The starting design is a 73-residue minibinder that sets three helices and a loop against the thialysine N-epsilon-acetyltransferase-like protein of Myxine glutinosa. All structures and binding outcomes here come from computation, not measurement.

Target sequence: MAEVHIREALVGDCKDIFRMVKELAQFHKMEVIWSNEETIKQDGFGAHPTFKCIVAELPPESKSADGHTLVALALYSYMYSTWKGPIVFLDSLYVDSEFRGKGIGKALLRKVCKMTLQEGCTFMRWFAVAWNKAATNFYLKEGAQDLTIKDDEHSFGFSQAAMEAMAEHSEKRLVTNVS

Starting binder: GEKFISAEEFDEILENMGVYNGLYDEPVPLKEFIKILEDTAEYIEPRLENERLAEIYKKAKEMIPILRKLNNQ

Predicted starting complex, target first:
């Protein structure tokens, strides 16, 4: 394994977190619409954090070829399931291209599992693009279950516009008057 | 007899094809790598209108015979 230190992210890391989020999105040919340094600071380290992040940090006085000391991250959040209790949603797992193939990604995954088990979580889930058979092969070999197959469910969502349309009529009071 | 590729070279080849994977930390059997690429190409084949996927497909189809030849030496 490469010589790195895996630790919880601090608010001072937000610039590096945003850089790595952008790099992951760019690699997947995706546009980063929401995230920037300020939204990461607020959403991860503000009054009501909605995600957690761990990072891989190079030894003191070491830097990547591009001058960075943080070279990997795992970004995750929590969900609640009435069937499984508290669960972990793994949003992003990223390793700088210079440091790939060295076990850092697997080490990040192990650390998230350890930390969240200690917090009482009993299940972790994530998405993987269906055409990336290398990643899905790795997950299956490590004991993951393909929930798309196992659960026999559709995945649905509303865009913001659909949420707004659905909510349009909820502004009226439908409860009995209680005085 | 079974032939292997290092995890680092495996990830490098995948990255050059546009496939992210920083997960492997042990040598990968060449037979397994070939199967991964075959499965990837098979999944992409009905979806070639997507330019990114078409590029991955092309590179996988180019790499498979190279790996098969190496595996059979």
């Amino acid at each position: 394994m490469a010589e790195v230190h895996i630790r919880e992210a601090l608010v001072g890391d937000c610039k590096d977190i945003f850089r790595m989020v952008k790099e992951l999105a760019q690699f997947h040919k995706m546009e980063v619409i929401w995230s920037n340094e300020e939204t990461i600071k607020q959403d991860g380290f503000g009054a009501h954090p909605t995600f957690k992040c761990i990072v891989a940090e190079l030894p003191p006085e070491s830097k990547s070829a591009d001058g960075h000391t943080l070279v990997a991250l795992a970004l995750y959040s929590y969900m609640y399931s009435t069937w499984k209790g508290p669960i972990v949603f793994l949003d992003s797992l990223y390793v700088d291209s210079e440091f790939r193939g060295k076990g850092i990604g697997k080490a990040l995954l192990r650390k998230v599992c350890k930390m969240t088990l200690q917090e009482g979580c009993t299940f972790m889930r994530w998405f993987a693009v269906a055409w990336n058979k290398a990643a899905t092969n790795f997950y299956l070999k490590e004991g993951a279950q393909d929930l798309t197959i196992k659960d026999d469910e559709h995945s649905f969502g509303f865009s913001q516009a659909a949420m707004e349309a659905m909510a349009e009529h909820s502004e009226k009071r439908l409860v009995t008057n209680v005085s | 007899g079974e032939k292997f590729i290092s995890a680092e070279e495996f990830d490098e080849i995948l990255e050059n094809m546009g496939v992210y994977n920083g997960l492997y930390d042990e040598p990968v059997p060449l037979k397994e790598f070939i199967k991964i690429l075959e499965d990837t190409a098979e999944y992409i084949e009905p979806r070639l209108e997507n330019e990114r996927l078409a590029e991955i497909y092309k590179k996988a189809k180019e790499m498979i015979p190279i790996l098969r030849k190496l595996n059979n030496q």

The loop after the binder's first helix lays Tyr20 against target Phe27, Tyr94 and Arg100, and places Leu23 and Tyr24 beside target Phe138. Binder Val19, Tyr43, Ile44, Leu53 and Ile56 gather around target Trp131. The binder's acidic Glu8, Glu15, Asp25 and Glu32 form salt bridges with target Lys102, Arg100, Lys106 and Lys141, respectively. Each step makes replacements in the best design so far and is judged against it.

## Step 1: p.Asp11Tyr, p.Tyr24Met and p.Asp39Glu

With these three replacements, predicted affinity sinks far below that of the starting design. Originally, binder Asp11 hydrogen-bonds to the backbone of target Gly101, Tyr24 bonds to target Ala134, Asn137 and Phe138, and Asp39 rests on target Lys133. Methionine lacks tyrosine's hydroxyl, which may matter, but the variant cannot be placed reliably on the target, so the cause stays open.

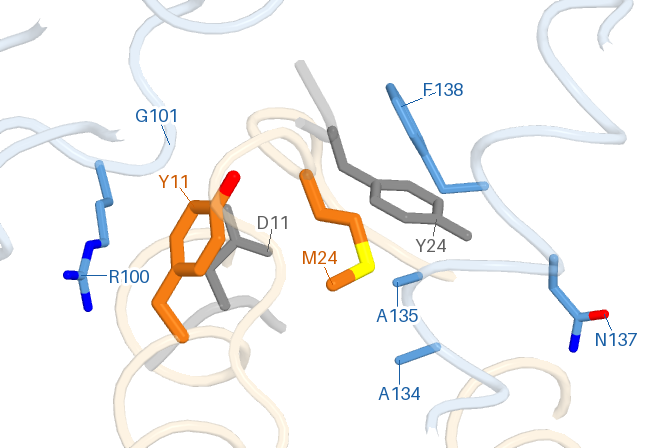
Replacements p.Tyr24Met and p.Asp11Tyr, with old side chains gray, new ones orange, and target residues including Gly101, Asn137 and Phe138 blue. The close-ups each come from a single predicted structure, whose polar contacts are dashed; the description keeps to bonds found in a majority of the models.

## Step 2: p.Asn21Tyr

Benchmarked against the starting design, the p.Asn21Tyr variant ranks lower for predicted binding. In the binder's loop, Asn21 only grazes target Ala135, whereas tyrosine hydrogen-bonds to target Tyr139. Neighbouring binder Tyr20, however, loses its packing on target Tyr94 and its bond to the Val95 backbone. The bulky ring seems to gain its contact at its neighbour's expense.

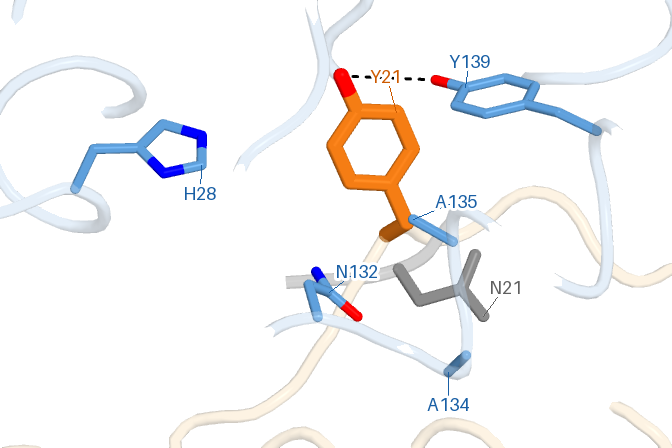
Replacement p.Asn21Tyr beside target Asn132, Ala134, Ala135 and Tyr139.

## Step 3: p.Asp11His

For p.Asp11His, the computed verdict is roughly neutral for binding. This first-helix position trades its hydrogen bond and packing at target Gly101 for packing on target Arg100, while other contacts shift in both directions. The Gly101 bond appears replaceable, and the starting design stays in place.

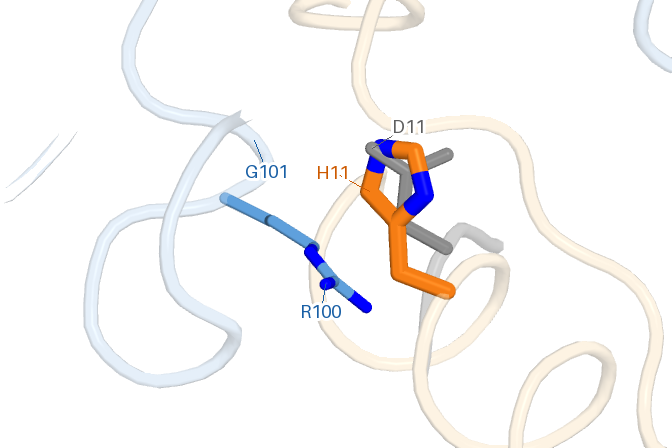
Replacement p.Asp11His with target Arg100 and Gly101.

## Step 4: p.Glu15Asp and p.Arg52Gln

Under p.Glu15Asp and p.Arg52Gln, predicted binding is better. The shorter acid in the first helix keeps the salt bridge to target Arg100 but, in this model, leaves target Phe27. In the third helix, glutamine still packs against target Lys29, giving up arginine's hydrogen bonds to target Phe27 and His28 and its packing on His28 and Trp131. Binder Leu23 gains contact with target Leu93.

The contacts do not readily explain the gain, although removing a positive charge beside target Lys29 may help. Neither replacement is tested alone, and both are carried forward.

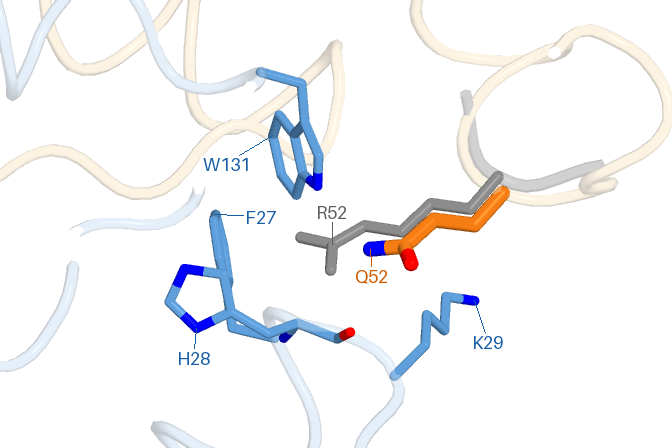
Replacement p.Arg52Gln among target Phe27, His28, Lys29 and Trp131.

## Step 5: p.Val19Asn, p.Tyr20Met and p.Ile36Tyr

With these replacements built in, the binder is expected to be a far looser partner. Binder Asn19 and Tyr36 add hydrogen bonds to target Asn132 and Asn137, respectively. Met20 retains packing on target Leu24, Phe27 and Tyr94, but loses tyrosine's contact with target Arg100 and its bonds to Leu93, Val95 and Asn132. Losing the aromatic ring is a plausible cause, though the three effects cannot be separated.

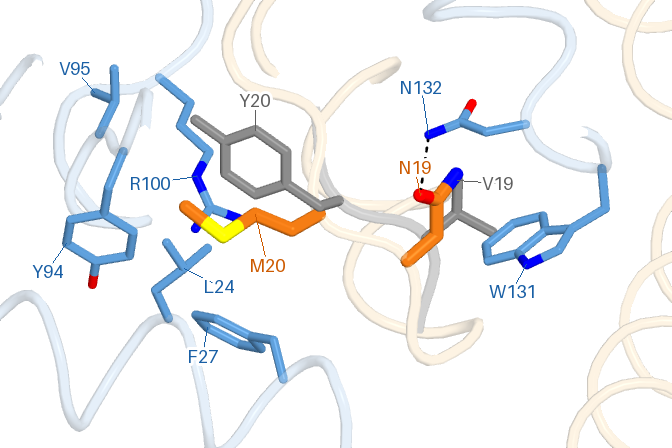
Replacements p.Tyr20Met and p.Val19Asn near target Phe27, Tyr94, Trp131 and Asn132.

## Step 6: p.Gly22Asn

As modelled, p.Gly22Asn is essentially a non-event for binding. The loop glycine hardly meets the target, while asparagine lies against target Leu93 and Val95 and hydrogen-bonds to the backbones of Leu93 and Gly105. The cost of stripping water from an amide may offset these additions. Glycine is retained.

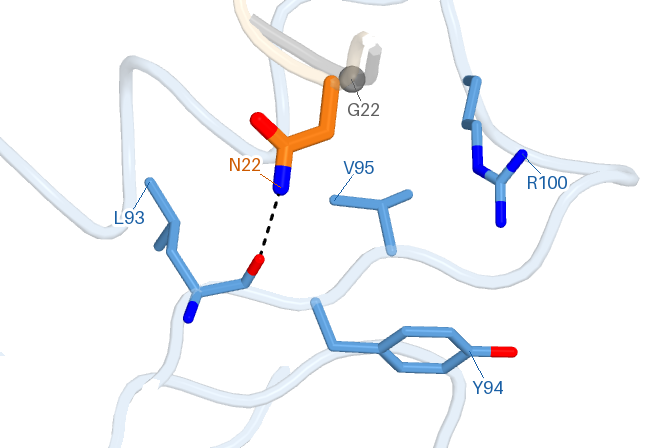
Replacement p.Gly22Asn beside target Leu93, Tyr94, Val95 and Arg100.

## Step 7: p.Leu14Lys, p.Asp15Phe and p.Asp39Glu

This variant's predicted affinity falls far below that of the best design so far. Beforehand, binder Leu14 skims target Ala134, Asp15 pairs with target Arg100, and Asp39 touches target Lys133. No dependable arrangement emerges for the variant, so its contacts are unknown. Phenylalanine cannot keep the salt bridge, but p.Asp39Glu, shared with step 1, is also a suspect.

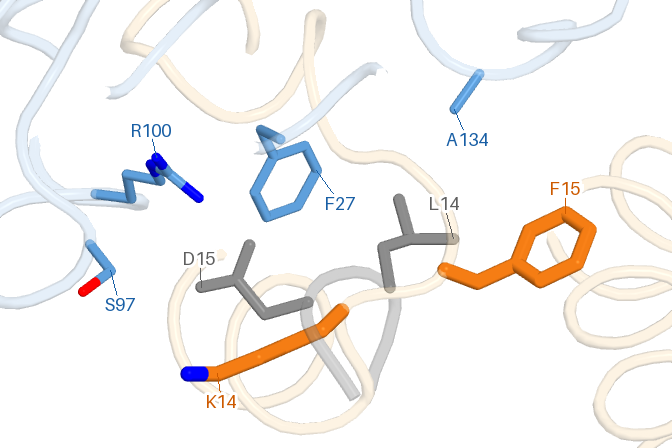
Replacements p.Asp15Phe and p.Leu14Lys, overlaid on the earlier design's pose, near target Phe27, Arg100 and Ala134.

## Step 8: p.Asn21Val

Set against the best design so far, the p.Asn21Val variant ranks higher for predicted binding. Asparagine makes only glancing contact, whereas valine settles on target Ala134 and Ala135. Binder Asp11 also gains a salt bridge to target Arg100. A compact nonpolar side chain probably suits these alanine methyl groups better than an amide, without the disturbance seen with tyrosine. Valine is carried forward.

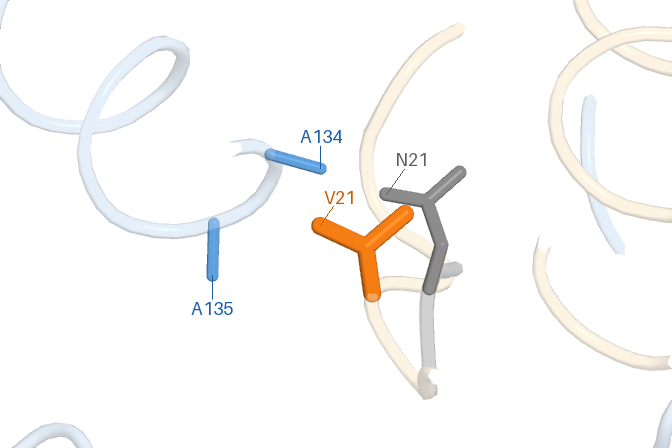
Replacement p.Asn21Val with target Ala134 and Ala135.

## Step 9: p.Asp25Asn

For p.Asp25Asn, the computed verdict is destabilizing for binding. The loop residue still touches target Gly103 but loses its packing and salt bridge with target Lys106. Since the amide is nearly the size of the acid, the missing charge is the likeliest cause, though contacts also shift at binder Asp11 and Val21. Aspartate stays.

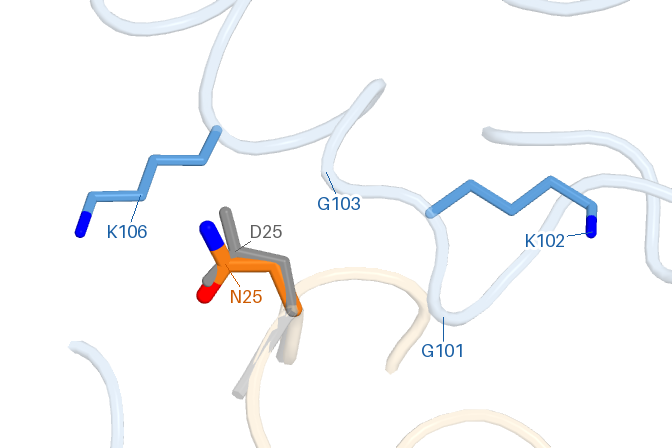
Replacement p.Asp25Asn near target Gly103 and Lys106.

## Step 10: p.Phe10Leu, p.Asp11Glu and p.Glu12Lys

Under these first-helix replacements, modelled binding improves. Binder Phe10 had only brushed target Ala134, and neither Leu10 nor either residue at position 12 holds a lasting contact. Glu11 lies against target Arg100 without aspartate's salt bridge.

Elsewhere, binder Glu8, Leu14 and Tyr20 gain packing on target Lys102, Ala134 and Leu93, respectively, while some contacts lapse, including the bond from binder Tyr24 to target Asn137. The helix may sit differently, but the contacts offer no clear explanation. All three replacements are carried forward, with none individually credited.

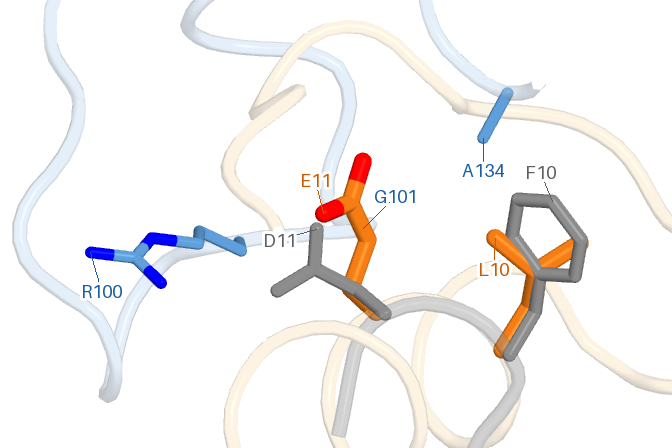
Replacements p.Asp11Glu and p.Phe10Leu with target Arg100, Gly101 and Ala134.

## Step 11: p.Gln52Asn

With p.Gln52Asn built in, the binder is expected to be much the same partner. The shorter amide keeps touching target Lys29 but loses the hydrogen bond that glutamine, in the current model, makes to the backbone of target Phe27. That bond seems to contribute little. Glutamine is kept.

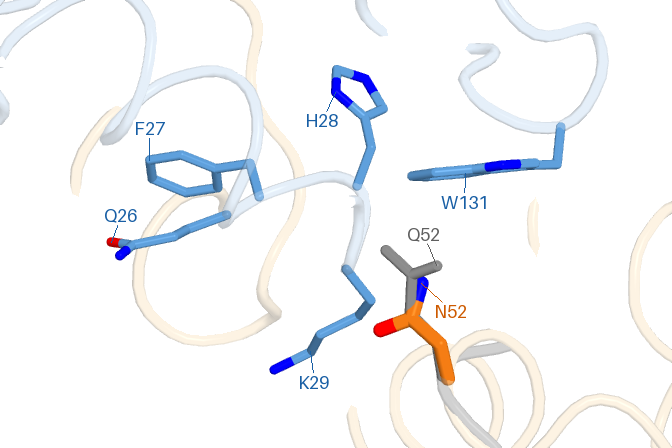
Replacement p.Gln52Asn beside target Phe27, His28 and Lys29.

## Step 12: p.Tyr20Ile and p.Leu53Lys

As modelled, this pair is a loss for binding. Binder Ile20 still meets target Phe27, Tyr94 and Arg100, but loses the packing on target Leu24 and Leu93 and the bonds to the Leu93 and Val95 backbones. Binder Lys53 lies on target Trp131, as leucine did. An underfilled site at position 20, a charge in a nonpolar cluster, or both could be responsible.

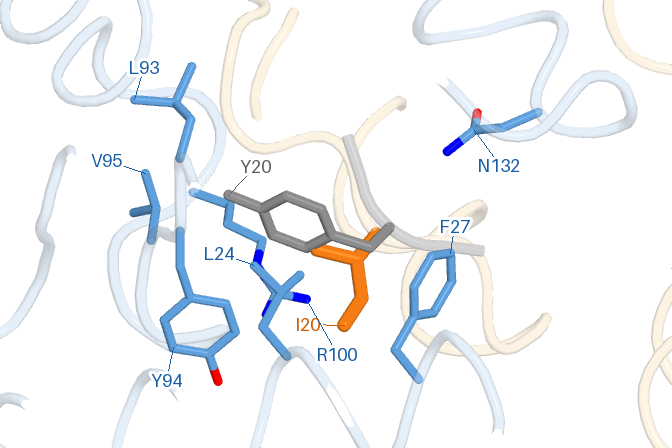
Replacement p.Tyr20Ile among target Leu24, Phe27, Leu93, Tyr94 and Arg100.

## Step 13: p.Leu23Met and p.Tyr24Leu

With these loop replacements, predicted affinity drops below that of the best design so far. Binder Met23 reaches target Leu109 but loses leucine's contact with target Tyr139. Leucine at binder position 24 stays on target Phe138 without tyrosine's bond to the Ala134 backbone. Both newcomers are hydrophobic, which suggests that shape or hydrogen bonding also matters here.

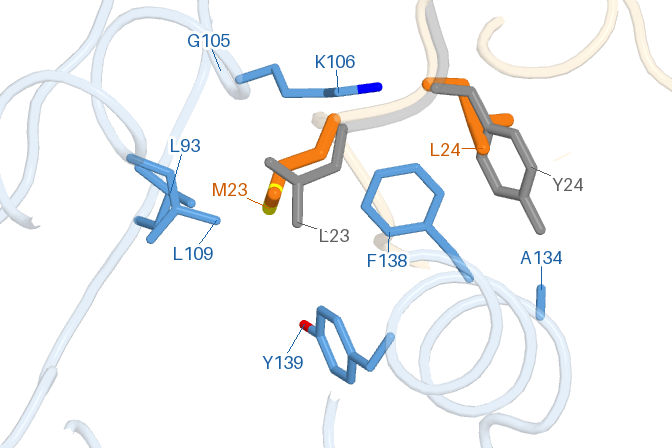
Replacements p.Leu23Met and p.Tyr24Leu near target Leu109, Ala134, Phe138 and Tyr139.

## Step 14: p.Glu11Asp and p.Asp15Ser

Compared with the best design so far, this variant ranks far lower for predicted binding. Binder Ser15 touches target Phe27 and offers target Arg100 a hydrogen bond in place of a salt bridge, while binder Asp11 takes over the ionic pairing. Earlier designs accommodate Asp11, so suspicion falls on losing the acid at position 15, although that change is not isolated. A bridge from another position is apparently no substitute.

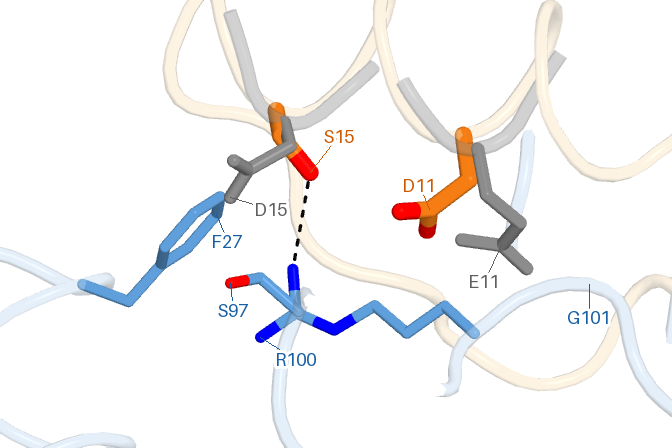
Replacements p.Asp15Ser and p.Glu11Asp with target Phe27, Ser97, Arg100 and Gly101.

## Step 15: p.Tyr20Phe and p.Glu32Gln

For this pair, the computed verdict is about neutral. Binder Phe20 preserves all of tyrosine's packing while losing the bonds to the target's Leu93 and Val95 backbones. In the second helix, Gln32 keeps the bond to target Asn137 but loses the salt bridge to Lys141. Unless the two effects cancel, both the hydroxyl and this charge are dispensable. Neither replacement is adopted.

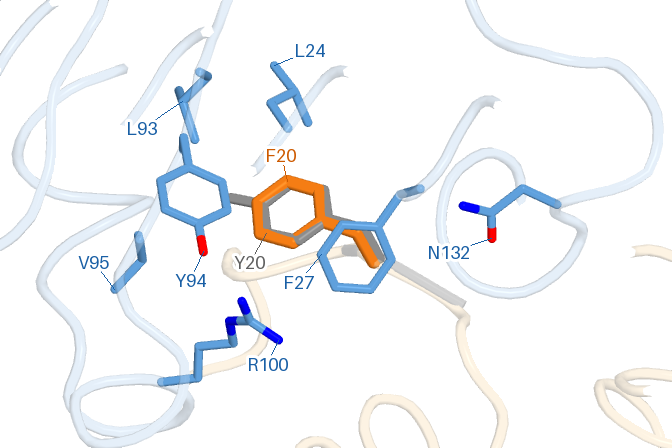
Replacement p.Tyr20Phe among target Phe27, Leu93, Tyr94 and Val95.

## Step 16: p.Gly22Tyr

Under p.Gly22Tyr, predicted binding is far worse. Where glycine made scant contact, tyrosine presses against target Leu24, Leu93, Tyr94, Val95 and Arg100. These are also partners of binder Tyr20, which loses its packing on target Leu24 and its bond to the Leu93 backbone. The site apparently has room for asparagine, but a second ring may compete with the first.

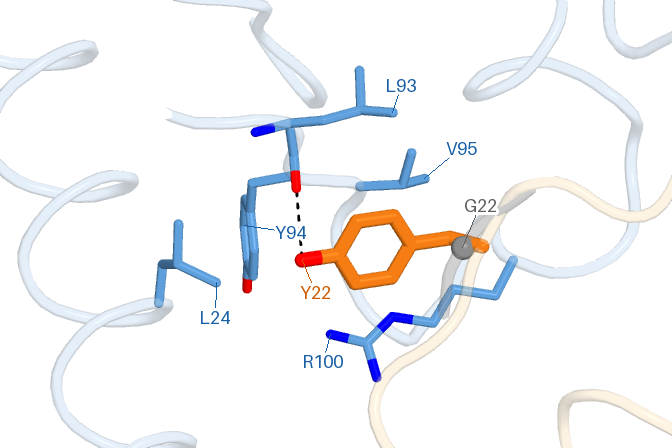
Replacement p.Gly22Tyr with target Leu24, Leu93, Tyr94, Val95 and Arg100.

## What the target wants

The best design overall comes from step 10 and is predicted to bind far better than the start, with a confidently modelled interface. It carries p.Phe10Leu, p.Asp11Glu, p.Glu12Lys, p.Glu15Asp, p.Asn21Val and p.Arg52Gln.

Final binder: GEKFISAEELEKILDNMGVYVGLYDEPVPLKEFIKILEDTAEYIEPRLENEQLAEIYKKAKEMIPILRKLNNQ

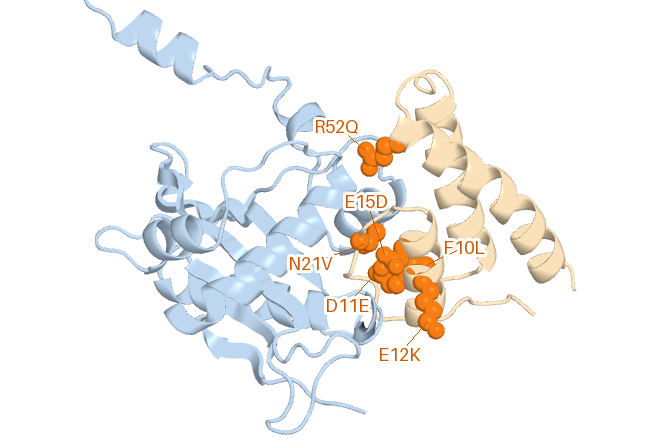
The whole final complex, with the target pale blue, the binder pale orange, and side chains that differ from the start as orange spheres.

The predictions favor a closely fitted binder loop. Position 20 appears to need an aromatic ring against target Phe27 and Tyr94, and position 21 a compact nonpolar group against target Ala134 and Ala135. Binder Leu23 and Tyr24 are best kept together beside target Phe138. The nonpolar cluster around target Trp131 persists, though no step tests it in isolation.

They also favor acids at binder position 25, facing target Lys106, and probably at position 15, facing target Arg100. Binder positions 11, 32 and 52 look more tolerant. The changes to avoid are bulky rings at binder positions 21 and 22, loss of the ring at 20, and removal of those two acids. In these models, a new contact is a poor bargain when it unsettles a well-seated neighbour.